# An antibody Fv against the flagellar protein FliT

The target is FliT from Pseudomonadota: MTSNEMLSTYEALSELTSTMLAAARQGEWDEVASLEARCRDHIGNLQQSGPIALDEREQRAKIAIVRAILQNDARIRALAEPRLHELQQRLSHTRQGQRGMKAYHAHRL

The starting Fv, numbered sequentially along each chain: VH: DVQLQESGPGLVKPSQSLSLTCTVTGYSITSGYSYNWIRQFPGNKLEWMGYINSYGLTQYNPSLKSRISITRDTSKNQFFLQLNSVTTEDTATYYCAIIGFYDLYWGQGTLVTVSA VL: DIVLTQSPTIMSVSPGEKVTLTCSASSSLLSSRIYWYQQKPGSSPKVWIYSASDLASGVPARFSGSGSGTSYSLTISSMEAEDAASYFCLQASETPYTFGGGTKLELK

Every structure here, and every gain, loss or tie, is computed rather than measured.

## The heavy-chain loops around FliT Ser8 and Glu11

Heavy-chain Y55E+F101Y leaves predicted binding about the same. Heavy-chain Glu55 keeps the hydrogen bond to FliT His42 and trades packing against Ala12 and His42 for a salt bridge with Arg38. In CDR-H3, Tyr101 retains the backbone hydrogen bond to FliT Glu11 but loses contact with Ser14 and Ala68. Gains and losses may cancel, and the starting Fv remains the working design.

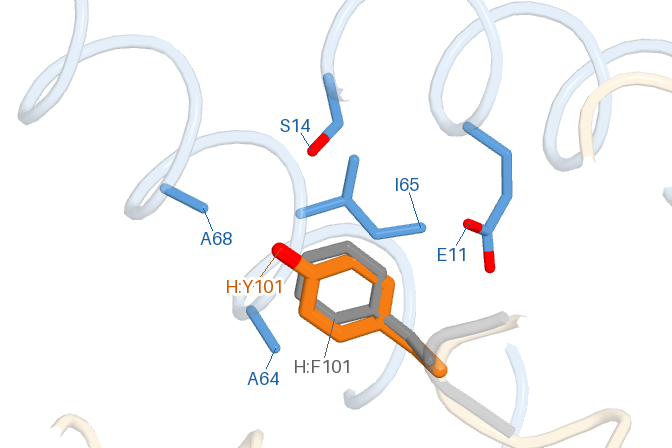
Heavy-chain F101Y, with the old side chain gray, the new one orange and FliT Glu11, Ser14, Ala64, Ile65 and Ala68 blue. Here and below, any dashes link polar atoms that lie close in one sampled model; the text counts only contacts that most of the models share.

Heavy-chain Y33G+G100N with light-chain L30F comes out far behind in the prediction. Beforehand, heavy-chain Tyr33 rests against FliT Glu11, heavy-chain Gly100 grazes it, and light-chain Leu30 lies against FliT Arg67, Ala68 and Gln71. The variant cannot be placed reliably on the target, so contacts cannot identify the harmful mutation.

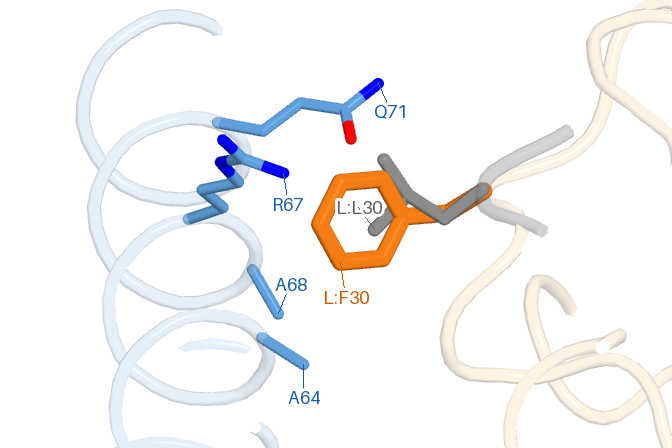
Light-chain L30F beside FliT Ala64, Arg67, Ala68 and Gln71.

With heavy-chain G32I+Q59Y, predicted binding is much weaker. The original glycine hydrogen-bonds through its backbone to FliT Ser8, and the glutamine bonds to FliT Ser18. Bulkier replacements could disturb either bond, though no dependable model of the complex emerges to show this.

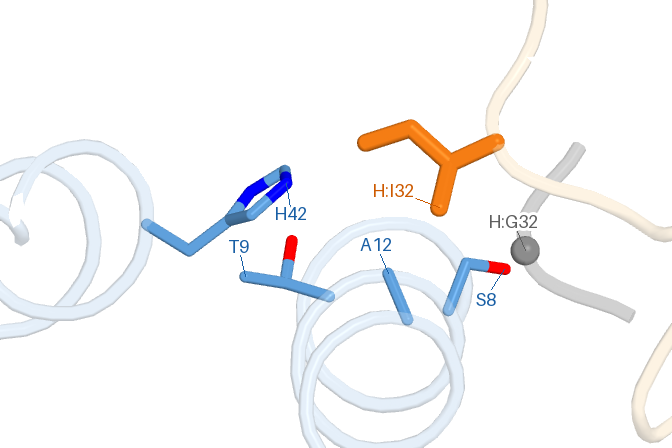
Heavy-chain G32I near FliT Ser8, Thr9, Ala12 and His42.

## CDR-L3 and FliT Arg75

Heavy-chain Y33G with light-chain S93D comes out ahead in the prediction and becomes the working design. Light-chain Ser93 has no lasting target contact, whereas aspartate forms a salt bridge with FliT Arg75, joining light-chain Glu94 at this basic patch. Heavy-chain Gly33 gives up the ring's packing and only brushes FliT Glu11 and Glu15. The added charge pair and the reduced bulk could each contribute.

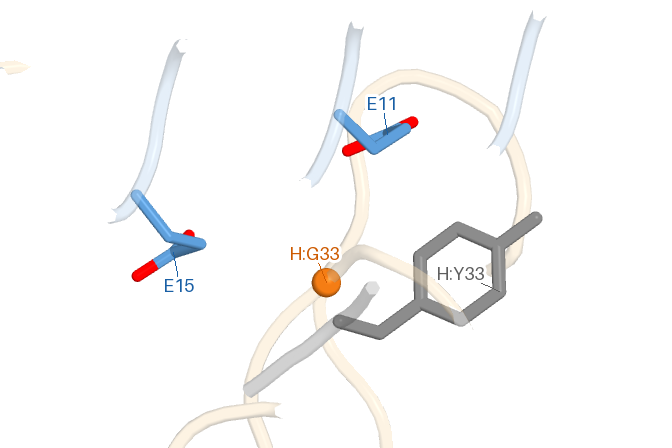
Heavy-chain Y33G opposite FliT Glu11 and Glu15.

Heavy-chain G100I with light-chain L30T+D93I makes predicted binding far weaker. The mutations add bulk near FliT Glu11, shorten the side chain touching Ala68 and Gln71, and remove a charge paired with Arg75. Any could be costly, but the variant's position on FliT is too uncertain to tell.

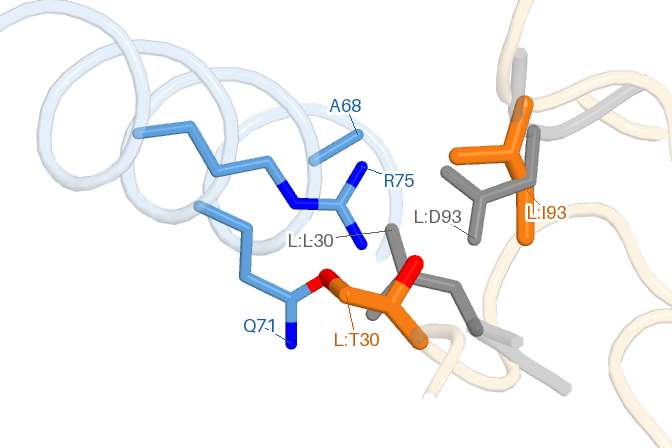
Light-chain L30T+D93I with FliT Ala68, Gln71 and Arg75.

## CDR-H2 and CDR-H3 along the FliT helices

Heavy-chain N53S strengthens predicted binding and is carried forward. Serine, like asparagine, sits against FliT Glu15. The contacts change at nearby heavy-chain Tyr55, which leaves FliT His42 and hydrogen-bonds to the backbone of Glu15 and Leu16. The smaller side chain may let CDR-H2 settle more closely against this helix.

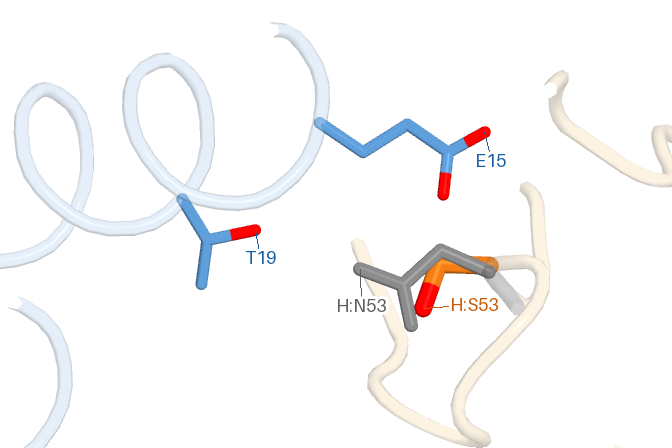
Heavy-chain N53S beside FliT Glu15 and Thr19.

The heavy-chain Y55H+F101D variant falls far behind in the prediction, with no trustworthy bound arrangement. In the working design, heavy-chain Tyr55 touches FliT Ala12, Glu15, Leu16 and Arg38, while heavy-chain Phe101 covers a surface including FliT Ala64, Ile65 and Ala68. A carboxylate probably suits that nonpolar patch poorly, although the histidine may also contribute.

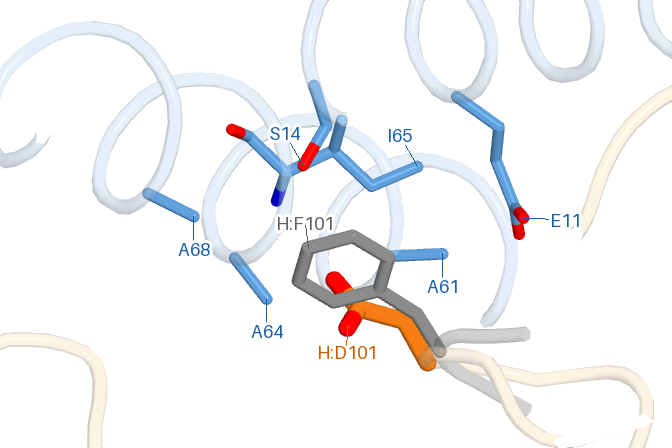
Heavy-chain F101D, overlaid on the earlier design's pose, among FliT Glu11, Ser14, Ala64, Ile65 and Ala68.

Predicted binding is weaker with heavy-chain L104D. Neither side chain at this CDR-H3 position makes a steady target contact. Heavy-chain Tyr55 nevertheless returns to FliT His42 and loses its bonds to the Glu15 and Leu16 backbone, suggesting an indirect effect on how the loops sit.

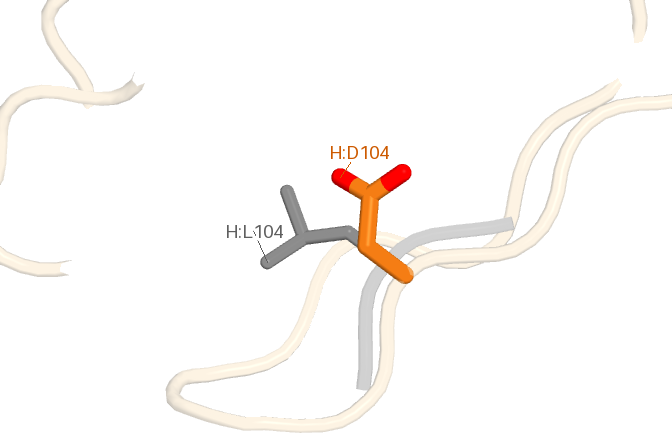
Heavy-chain L104D, with no FliT residue close enough to draw.

Heavy-chain S31H+S53R with light-chain S32A comes out far behind in the prediction. The three original serines respectively skim FliT Ser8, rest against Glu15 and brush Ala64. Arginine might seem a natural partner for that glutamate, but could be too large for the space. With no reliable placement of the variant, this remains conjecture.

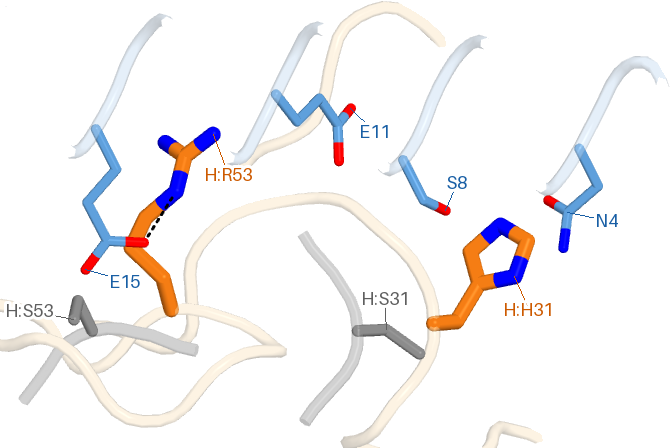
Heavy-chain S31H+S53R near FliT Asn4, Ser8, Glu11 and Glu15.

For heavy-chain Y55D with light-chain T95I, predicted binding is stronger, and both mutations join the working design. Heavy-chain Asp55 exchanges the tyrosine's broad packing and bonds to the target backbone for a hydrogen bond to FliT His42. Light-chain Ile95 loses threonine's faint contacts with FliT Ser18 and Ala22. A small acid may suit the neighborhood of FliT His42 and Arg38, but these contacts alone do not explain the gain.

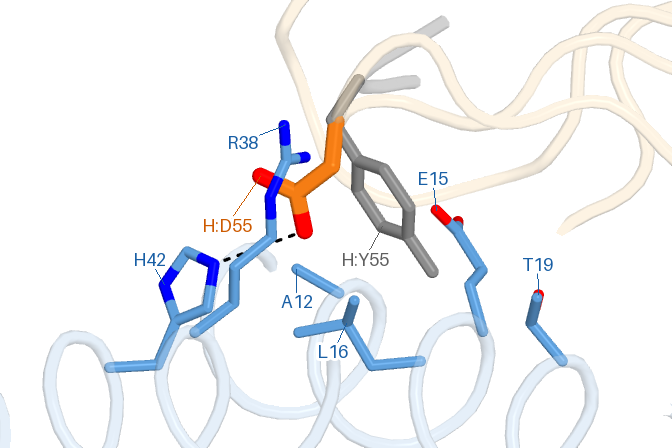
Heavy-chain Y55D among FliT Glu15, Leu16, Arg38 and His42.

## FliT's acidic face and the neighboring nonpolar patch

Heavy-chain G33K+S54N comes out behind in the prediction. In the working design, heavy-chain Gly33 and Ser54 both hydrogen-bond to FliT Glu15 through their backbones, and the serine side chain bonds to it too. Lysine gains a salt bridge with FliT Glu11 and asparagine grazes Ala12, but those bonds to Glu15 disappear. Heavy-chain Asp103 also ends up near the like charge of FliT Glu11. These costs appear to outweigh the new bridge.

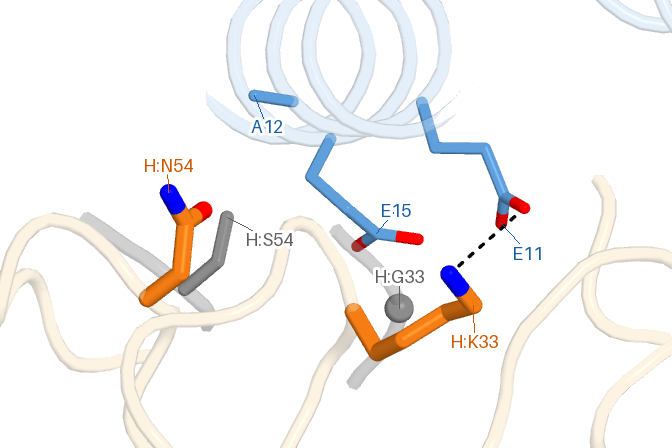
Heavy-chain G33K+S54N facing FliT Glu11, Ala12 and Glu15.

Predicted binding is much weaker for heavy-chain G32P+F101L with light-chain D54N. Proline, which lacks a backbone NH, loses the hydrogen bond to FliT Ser8. Leucine touches FliT Leu7 and Glu11 but gives up the nonpolar patch and the backbone bond to Glu11. Heavy-chain Gly33 and Ser54 also release FliT Glu15. Light-chain Asn54 turns a glancing contact with FliT Arg60 into a hydrogen bond, apparently too little compensation.

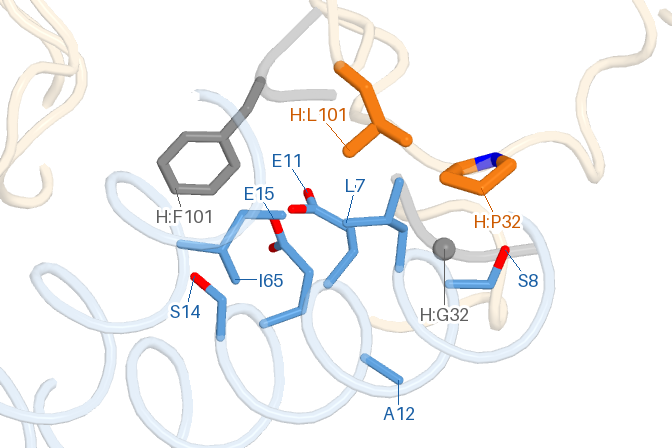
Heavy-chain G32P+F101L with FliT Leu7, Ser8, Glu11, Glu15 and Ile65.

Heavy-chain Y102F with light-chain L30D comes out about level in the prediction and is not kept. Phenylalanine preserves the tyrosine's contact with FliT Ala61 and adds Ala64. Aspartate loosens the leucine's packing against FliT Ala68 and Gln71 without forming a salt bridge to nearby Arg67. The two effects may offset each other.

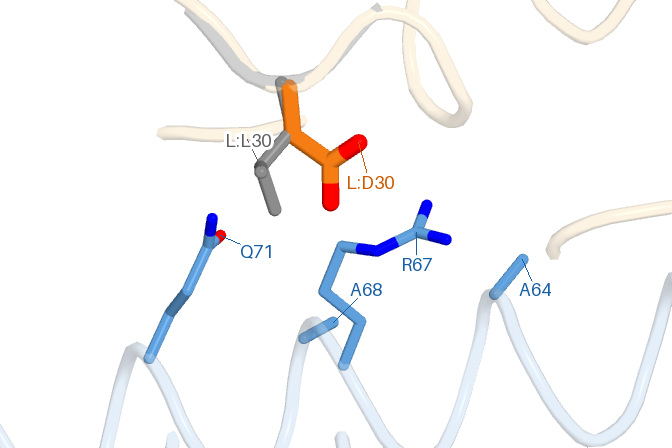
Light-chain L30D beside FliT Ala64, Arg67, Ala68 and Gln71.

Heavy-chain G33K+S53Y gives far weaker predicted binding. Lysine bonds to FliT Ser8 and Glu11, tyrosine reaches the backbone of FliT Ala12, and light-chain Arg33 pairs with FliT Glu15. Yet heavy-chain Gly32 loses its bond to FliT Ser8, and heavy-chain positions 33 and 54 lose theirs to Glu15. Large side chains seem to displace a close backbone fit that is worth more than their new contacts.

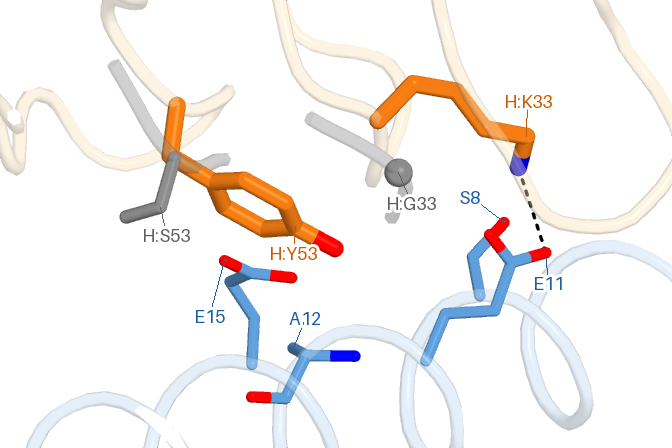
Heavy-chain G33K+S53Y opposite FliT Ser8, Glu11, Ala12 and Glu15.

## The edges of CDR-H1 and CDR-H3

Heavy-chain S31T+D103N+L104D comes out ahead in the prediction and is kept. Threonine grazes FliT Ser8 as serine does, and the other two positions still lack steady target contacts. Elsewhere, heavy-chain Asp55 gains a salt bridge with FliT Arg38, and heavy-chain Leu57 meets FliT Thr19, so the benefit seems indirect. Heavy-chain L104D is unfavorable alone in an earlier working design; here the neighboring mutation offsets its added charge, which may make it acceptable. No single mutation can be credited.

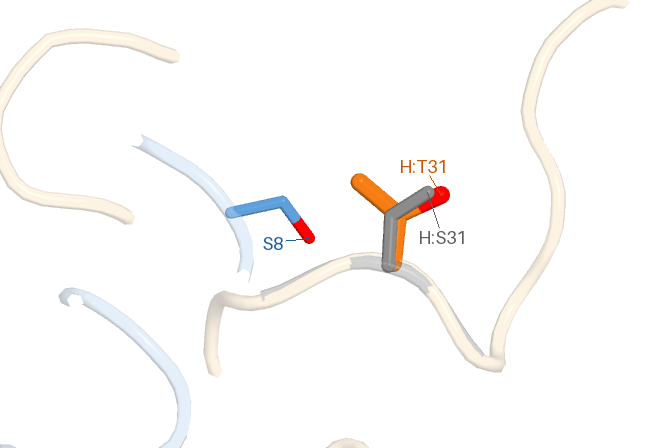
Heavy-chain S31T next to FliT Ser8.

## The whole interface

This last variant is the best overall, with predicted binding far stronger than at the start and a confidently modelled interface. It carries heavy-chain S31T+Y33G+N53S+Y55D+D103N+L104D and light-chain S93D+T95I.

Its sequence: VH: DVQLQESGPGLVKPSQSLSLTCTVTGYSITTGGSYNWIRQFPGNKLEWMGYISSDGLTQYNPSLKSRISITRDTSKNQFFLQLNSVTTEDTATYYCAIIGFYNDYWGQGTLVTVSA VL: DIVLTQSPTIMSVSPGEKVTLTCSASSSLLSSRIYWYQQKPGSSPKVWIYSASDLASGVPARFSGSGSGTSYSLTISSMEAEDAASYFCLQADEIPYTFGGGTKLELK

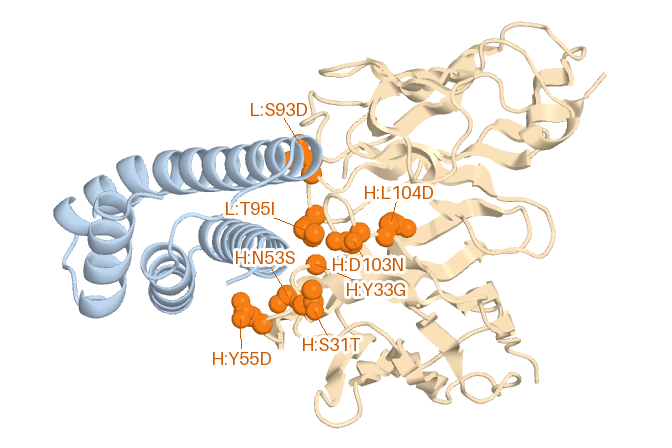
The final complex, with FliT pale blue, the Fv pale orange and side chains that differ from the start as orange spheres.

The predictions favor small residues facing FliT Ser8 and Glu15: heavy-chain Gly32, Gly33 and Ser54 supply backbone hydrogen bonds, with Ser53 packed alongside. They also favor heavy-chain Phe101 on the nonpolar patch of FliT Ala64, Ile65 and Ala68, flanked by heavy-chain Tyr102 and light-chain Leu30. Around this center, the favored designs meet arginines with acids: heavy-chain Asp55 pairs with FliT Arg38, light-chain Asp93 with FliT Arg75, and light-chain Glu94 with FliT Arg25 and Arg75.

Although most of the evidence comes from combined mutations, the predictions argue against bulk at heavy-chain positions 32, 33, 53 and 100, and against losing the aromatic ring at heavy-chain position 101. They also disfavor salt bridges to FliT's glutamates when these come at the expense of the backbone hydrogen bonds.